The site on this GntR family transcriptional regulator posed a mixed chemical problem. Its helices placed arginines and acidic residues beside tryptophans and leucines, so a binder had to cover nonpolar surface while leaving the charged groups with partners or access to water.

Target sequence: MGAPISPSDIHSVLLTESNTIYNRLLSDITSGVLSSGDRLVTTQLAELYDSSINPVREALKQLEGEGFVTFQKNSGARVTQFEYATMRDVFELLQLLEPYFLQWFVDHYTDDQISRLRDIAKWMRQLDTSDFAGFRELDTAFHWHMYRNHYNKSAVQLWRQKKLVLQAMHANLAISKRRFVDAIDEHDEMLDLIASDQADAAIDALRQHIRCSGDYWQKVLAK

Starting nanobody (VHH): QVQLVESGGGLVQAGGSLRLSCAASGFIVFAYVMGWYRQAPGKQRELVAAIDIDDITIYGDSVKGRFTISRGNAKNTVYLQMNSLSVEDTAVYYCARGFFGVDLGNFPSSIDYWGQGTQVTVSS

Structure prediction before any mutation:
């Protein structure tokens, strides 16, 4: 047992059980393992995550504060049931944020970053058209790669939060083969415009991509 | 279901090498920040290495220059090549996945899934 270790000598990140449970719950909600409106029974979640009850409760309260979980007296916790108006509001916000990010990306990208986007687009095109989870993972990775290094970290975190809401809303929905292929073509078109430094055209393509995605999902969810 | 299964651990003499593998199922490793942690007896779990979606890597100070993290996207697997091993490298090594959409700097606070671990024992 040596001398007391000062805080300045510790560089490890502290891991907590409730932090890990929070991340897993959020991941399961946004991937659709836990669906919109599902009842969240604390004992069942504790068993599922091989955890005690208290870390699960703490994680659920944090998710409630972030809008992914709702609590009702006498009926417990549920995954938030997102309204159509929520999706409309998110797509309007994406139309403001994503062009703002993309302008900066076109002005600052590196060859390595373009190469990475090409790789993601290539992986998307190689997916089976029934692999909706893979499609959503790679689509979101494509956009995240373009936006994650923007200097306005507050805006990036807002975008990420709203993107997670969309993932939760779409998690268990099929994507038509036409929309699947069209979206991939839209990514390739955007990449070509970015790589040729055509910022205005790339932004127009992005706006159209967001509009087409919003229109598609509005139609699917309105049914 | 998301699963991370480590393999390749074992007993090795000091100065030797080992390659650990983390086979992933239920997700695409290319889309996530992935990493390796280790826990020696009586110590806290510590970051060994991580790799982001751009193949940018970070390493713990004690392993930098000796260990290399990589991934085989076609095999959906993350690797840790460990060279010039010493007794201080003896630990259980864990594969970890960061929550989707986080960057490399936030990986330690963003882990959502862990593997079961594989034992590495370095004898003098």
């Amino acid at each position: 047992m040596g001398a007391p270790i000062s805080p300045s000598d510790i560089h490890s990140v502290l891991l907590t059980e409730s932090n890990t449970i929070y991340n897993r719950l959020l991941s399961d909600i946004t991937s659709g393992v836990l669906s919109s409106g599902d009842r969240l029974v604390t004992t069942q979640l504790a068993e599922l995550y091989d955890s005690s009850i208290n870390p699960v409760r703490e994680a659920l309260k944090q998710l409630e504060g972030e809008g992914f979980v709702t609590f009702q007296k006498n009926s417990g916790a549920r995954v938030t049931q997102f309204e159509y108006a929520t999706m409309r509001d998110v797509f309007e916000l994406l139309q403001l944020l994503e062009p703002y990010f993309l302008q900066w990306f076109v002005d600052h990208y590196t060859d390595d970053q373009i190469s990475r986007l090409r790789d993601i687009a290539k992986w998307m095109r190689q997916l089976d058209t029934s692999d909706f989870a893979g499609f959503r993972e790679l689509d979101t990775a494509f956009h995240w790669h373009m936006y994650r290094n923007h200097y306005n970290k507050s805006a990036v975190q807002l975008w990420r939060q709203k993107k997670l809401v969309l993932q939760a809303m779409h998690a268990n929905l099929a994507i038509s083969k036409r929309r699947f292929v069209d979206a991939i073509d839209e990514h390739d078109e955007m990449l070509d415009l970015i790589a040729s430094d055509q910022a205005d055209a790339a932004i127009d393509a992005l706006r159209q991509h967001i509009r087409c995605s919003g229109d598609y999902w509005q139609k699917v969810l309105a049914k | 279901q998301v699963q991370l299964v480590e393999s390749g651990g074992g007993l090795v003499q000091a100065g030797g090498s080992l390659r650990l593998s983390c086979a992933a199922s239920g997700f695409i490793v290319f889309a996530y920040v992935m990493g390796w942690y280790r826990q020696a007896p009586g110590k806290q779990r510590e970051l060994v290495a991580a790799i982001d979606i751009d193949d940018i890597t970070i390493y713990g100070d004690s392993v930098k220059g000796r260990f290399t993290i990589s991934r085989g996207n076609a095999k959906n697997t993350v690797y840790l090549q460990m060279n010039s091993l010493s007794v201080e490298d003896t630990a259980v090594y864990y594969c970890a996945r960061g929550f989707f959409g986080v960057d490399l700097g936030n990986f330690p606070s963003s882990i959502d899934y862990w593997g079961q671990g594989t034992q590495v024992t370095v004898s003098s």

Residues are numbered sequentially along each chain, not by an antibody scheme. All structures and binding effects described here were predicted by computation, and none was measured.

## Design 1: D112Y

D112Y, in the binder's CDR3, was predicted to weaken binding relative to the start. The aspartate had rested against target N23 and S27 and hydrogen bonded to S27. Tyrosine still touched S27 but bonded to target R24 instead. The pose shifted, and despite some new packing, binder Y113 lost its hydrogen bond to R24 and binder D52 its salt bridge to target R148. The ring was probably too bulky for the original arrangement.

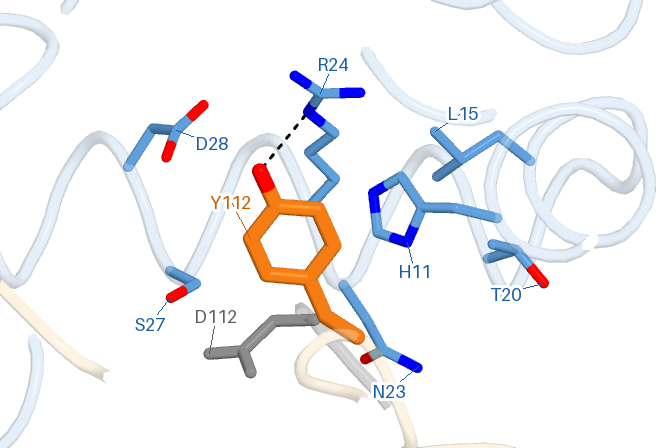
D112Y near target N23, R24 and S27, with the old side chain in gray, the new one in orange and target residues in blue. Dashes in these pictures mark polar contacts in a single prediction; a bond that most other predictions lack is treated as absent in the text.

## Design 2: S109Y

The CDR3 change S109Y left predicted binding about the same. Tyrosine added contact with target V13 and preserved the hydrogen bond to target N23, which came from the backbone and did not need the serine hydroxyl. The start remained the best design so far.

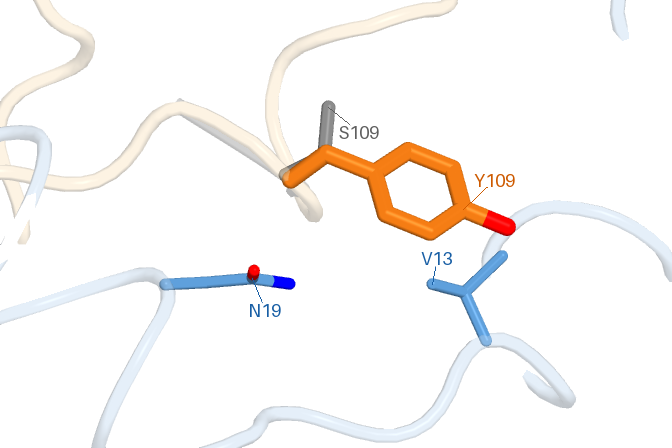
S109Y beside target V13 and N19.

## Design 3: I28T and F100N

Combining I28T in CDR1 with F100N in CDR3 was strongly disfavored by the calculation. Binder I28 had lain against target G134 and L138, and binder F100 against target T140. The variant could not be placed reliably, so its contacts were unknown. Loss of nonpolar surface was a plausible cause, but neither change could be blamed alone.

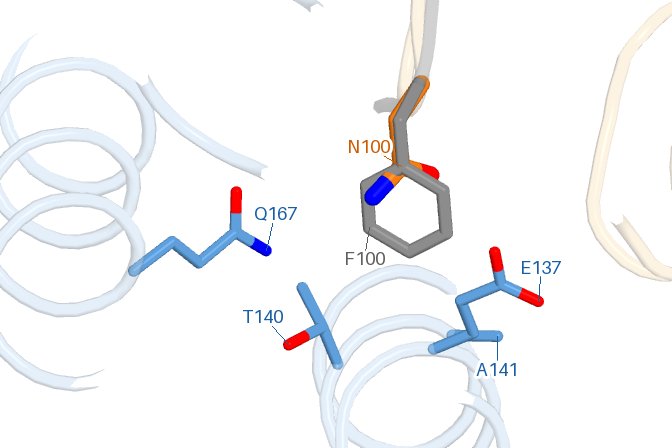
F100N laid onto the earlier pose, near target E137, T140, A141 and Q167.

## Design 4: D54E and N106D

D54E in CDR2 and N106D in CDR3 were together predicted to strengthen binding. Glutamate kept the salt bridge to target R148 and exchanged hydrogen bonds with target R116 and H145 for ones with Q113 and N149. Neighboring binder I53 gained packing against target H145 and R148. Position 106 had no persistent contact before or after, which made the longer reach of glutamate the likelier explanation, although it was not tested alone. Both changes were carried forward.

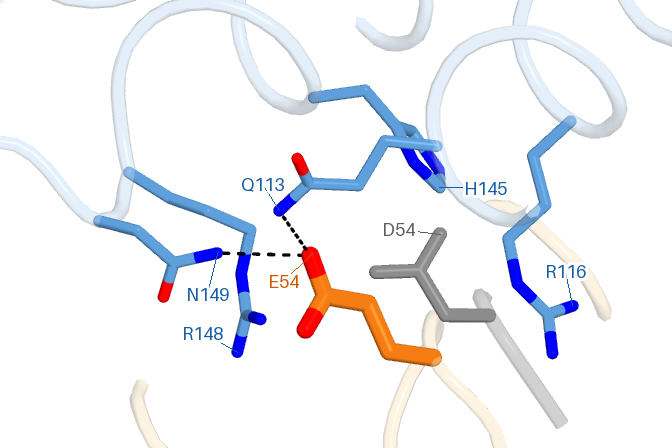
D54E among target Q113, R116, H145, R148 and N149.

## Design 5: F99L

The calculation favored F99L, in CDR3, over design 4. Phenylalanine had spanned target L26, S27, R160 and L164, whereas leucine sat against target N23 and L26. A smaller, still nonpolar side chain may have let the loop settle more comfortably, though the contacts alone did not explain the gain. This became the best design so far.

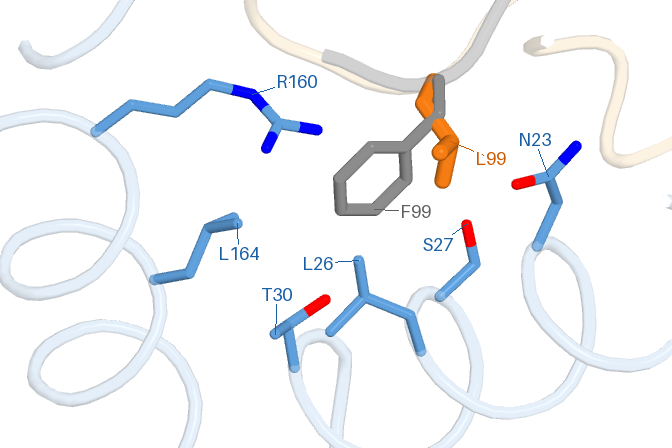
F99L with target N23, L26, S27, R160 and L164.

## Design 6: D55E

D55E, in CDR2, made no appreciable difference to predicted binding. Either acid formed a salt bridge with target R116, whose flexible side chain could presumably accommodate both lengths. The change was not kept.

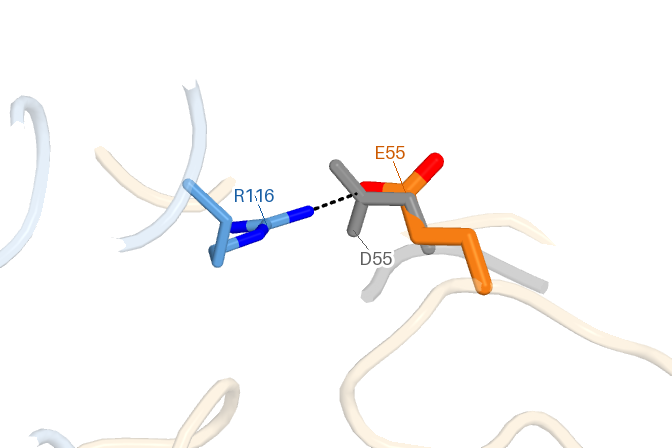
D55E next to target R116.

## Design 7: S109L, S110N and D112L

The CDR3 changes S109L, S110N and D112L were disfavored by the calculation relative to design 5. Binder L109 reached target I5 and V13 but lost the backbone hydrogen bonds to target N19 and N23, while position 110 stayed peripheral. Binder L112 lay against target N23, R24 and S27 without the hydrogen bond to S27. The added nonpolar contact apparently did not repay the lost polar bonds, and the changes were dropped.

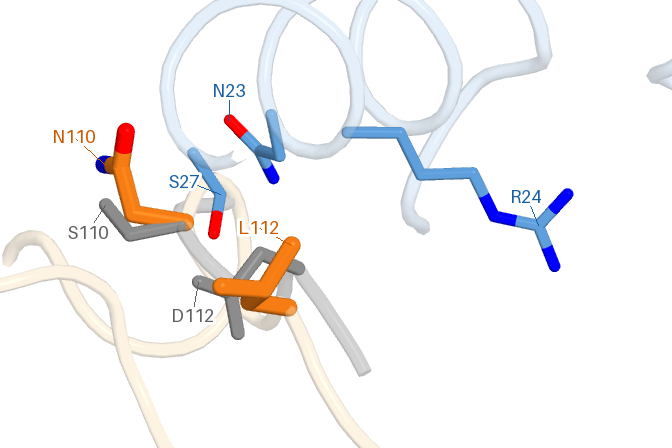
D112L and S110N near target N23, R24 and S27.

## Design 8: I53L, S109N and D112E

I53L in CDR2, with S109N and D112E in CDR3, was predicted to weaken binding. Binder L53 added contact with target H145 and a backbone hydrogen bond to target R116, but binder N109 only grazed target N19 and N23, losing the backbone bonds there. Binder E112 kept the bond to target S27 yet no longer touched N23, and binder I28 came away from target E137. Looser attachment around N23 may have contributed. Design 5 remained the best design so far.

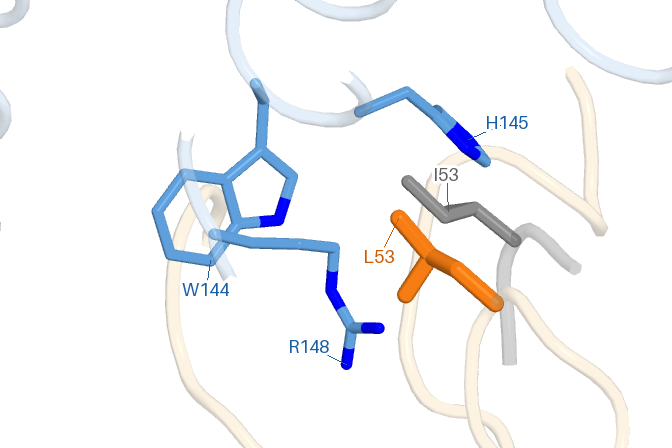
I53L beside target W144, H145 and R148.

## Design 9: F30A, L99D and L104V

With F30A in CDR1 and L99D and L104V in CDR3, predicted binding fell sharply. No dependable complex emerged. Binder F30 had covered target W123 and L138, binder L99 had met target N23 and L26, and binder L104 had made no lasting contact. Removing a ring and placing a charge beside a target leucine were both plausible costs, but could not be separated. None of the changes was retained.

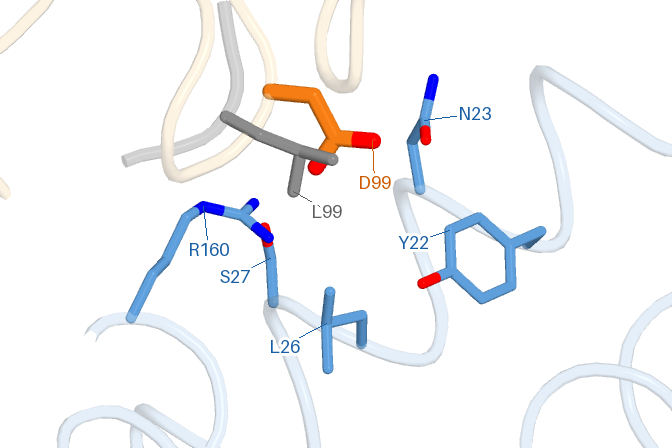
L99D superimposed on the earlier pose, near target Y22, N23, L26 and R160.

## Design 10: P108M

P108M, in CDR3, was about neutral in the calculation. Proline had touched target I10, whereas methionine found no stable partner, suggesting that this contact contributed little. Design 5 was again kept.

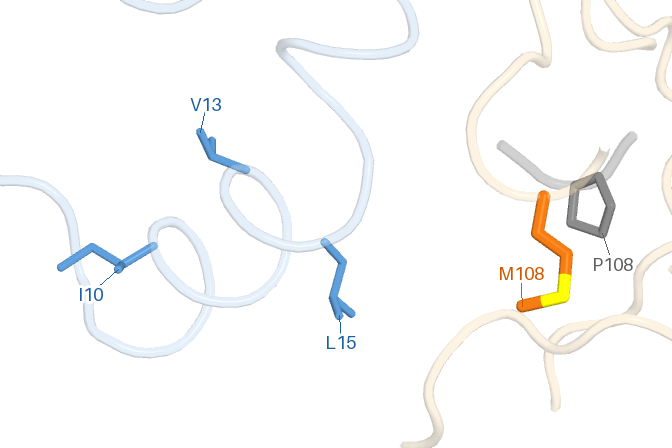
P108M with target I10, V13 and L15.

## Design 11: D55W and F100D

D55W in CDR2 and F100D in CDR3 were predicted to weaken binding greatly, and were discarded. In design 5, binder D55 had paired with target R116, and binder F100 had nestled against target T140, W144 and W159. The variant's pose was too uncertain to interpret. It probably suffered from losing the charge pair, from offering a carboxylate to a largely nonpolar patch, or from both.

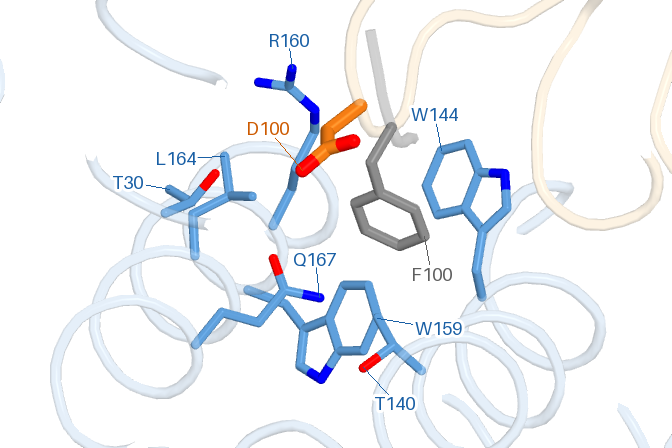
F100D laid onto the earlier pose, among target T140, W144, W159 and R160.

## Design 12: Y32T, D103Y and L104V

Y32T in CDR1, together with D103Y and L104V in CDR3, was favored by the calculation over design 5. Binder D103 had formed a salt bridge with target R148. Tyrosine instead lay against target W144, R148 and K153, hydrogen bonding to K153 and to the backbone of R148. Binder T32 gave up the hydrogen bond and packing with target E137, and position 104 still had no regular partner.

A ring tipped with a hydroxyl suited this mixture of aromatic surface and long basic side chains, making D103Y the likeliest contributor, though no design isolated it. All three changes entered the best design so far.

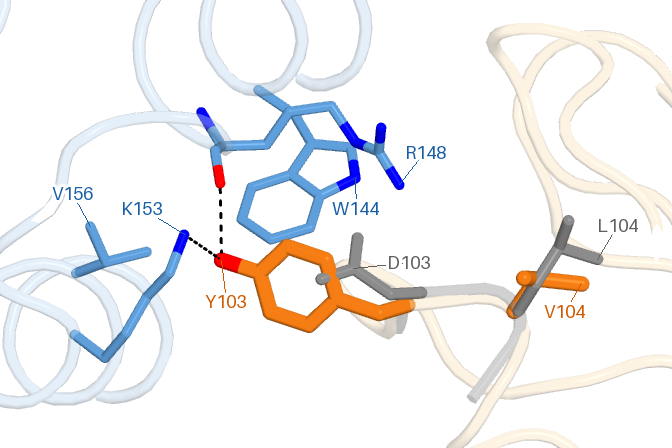
D103Y and L104V near target W144, R148, K153 and V156.

## Design 13: I111V

After I111V in CDR3, predicted binding was essentially unchanged from design 12. Both residues hydrogen bonded to target N23 through the backbone, so the missing methyl group seemed unimportant. Binder Y103 lost its hydrogen bond to target K153 at no evident cost. Isoleucine was retained.

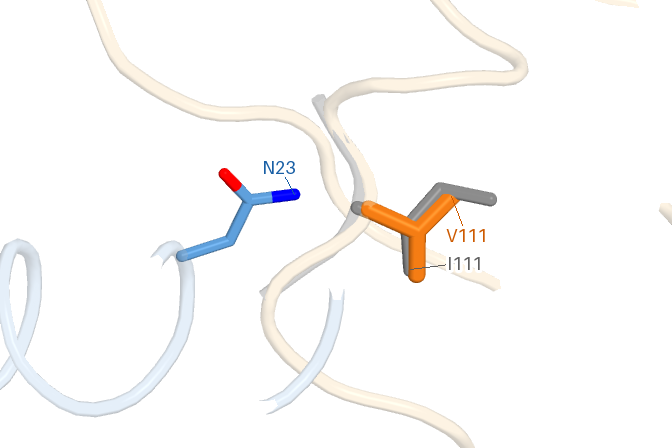
I111V beside target N23.

## Design 14: F27Y, E54R and F100I

F27Y, E54R and F100I, one in each CDR, were heavily disfavored by the calculation. The variant had no trustworthy pose. Binder F27 had only brushed target E137, but E54R put a positive charge where an acid had engaged target R116 and R148. F100I removed a ring surrounded by target T140, W144, W159, R160, K163 and L164. Charge repulsion and poorer filling of that pocket were both reasonable inferences.

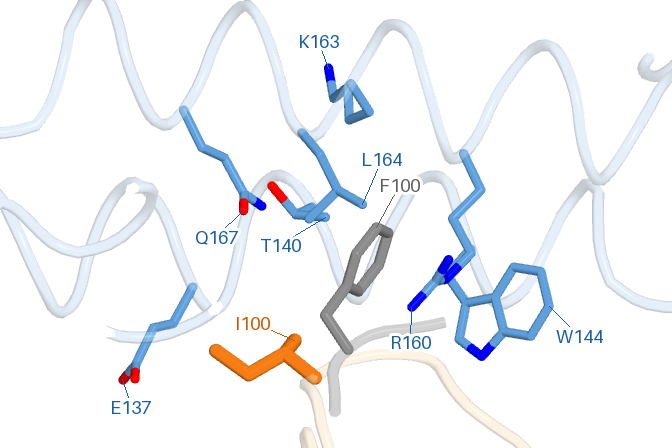
F100I overlaid on the earlier pose, among target T140, W144, R160, K163 and L164.

## The best design and what the target favored

Design 12 was the best overall. It carried Y32T, D54E, F99L, D103Y, L104V and N106D, had a confidently modelled interface, and was predicted to bind far better than the start.

Final sequence: QVQLVESGGGLVQAGGSLRLSCAASGFIVFATVMGWYRQAPGKQRELVAAIDIEDITIYGDSVKGRFTISRGNAKNTVYLQMNSLSVEDTAVYYCARGLFGVYVGDFPSSIDYWGQGTQVTVSS

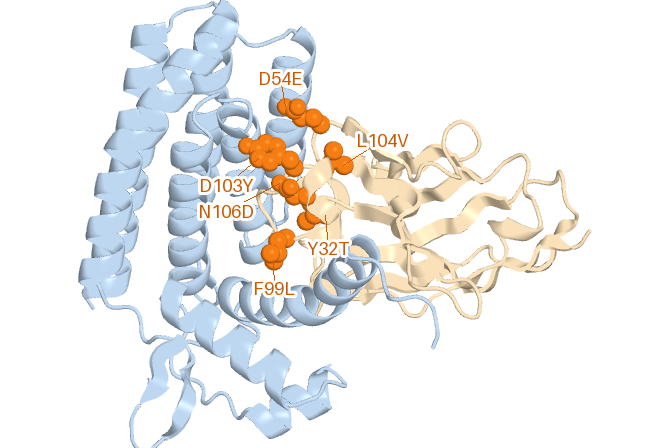
The whole final complex, with the target in pale blue, the binder in pale orange and the side chains that differ from the start as orange spheres.

The predictions favored an acidic CDR2, with binder D52 and E54 facing target R148 and either acid at position 55 facing target R116. In CDR3 they favored leucine at 99 against target L26, phenylalanine at 100 against target W144 and W159, and tyrosine at 103 along target W144, R148 and K153. Binder I28 and F30 supplied further nonpolar contact at target L138 and W123. Around target N23 and S27, the preferred arrangement was a short aspartate at binder position 112, with backbone hydrogen bonds from positions 109 and 111.

Single changes at binder positions 108, 109 and 111 were tolerated without predicted benefit. The calculations argued against larger residues at 112, a positive charge at 54, an acid at 99, loss of the ring at 100, and less nonpolar surface at 28 or 30. Apart from D112Y, those cautions rested on combined changes, so they were less certain for any single position.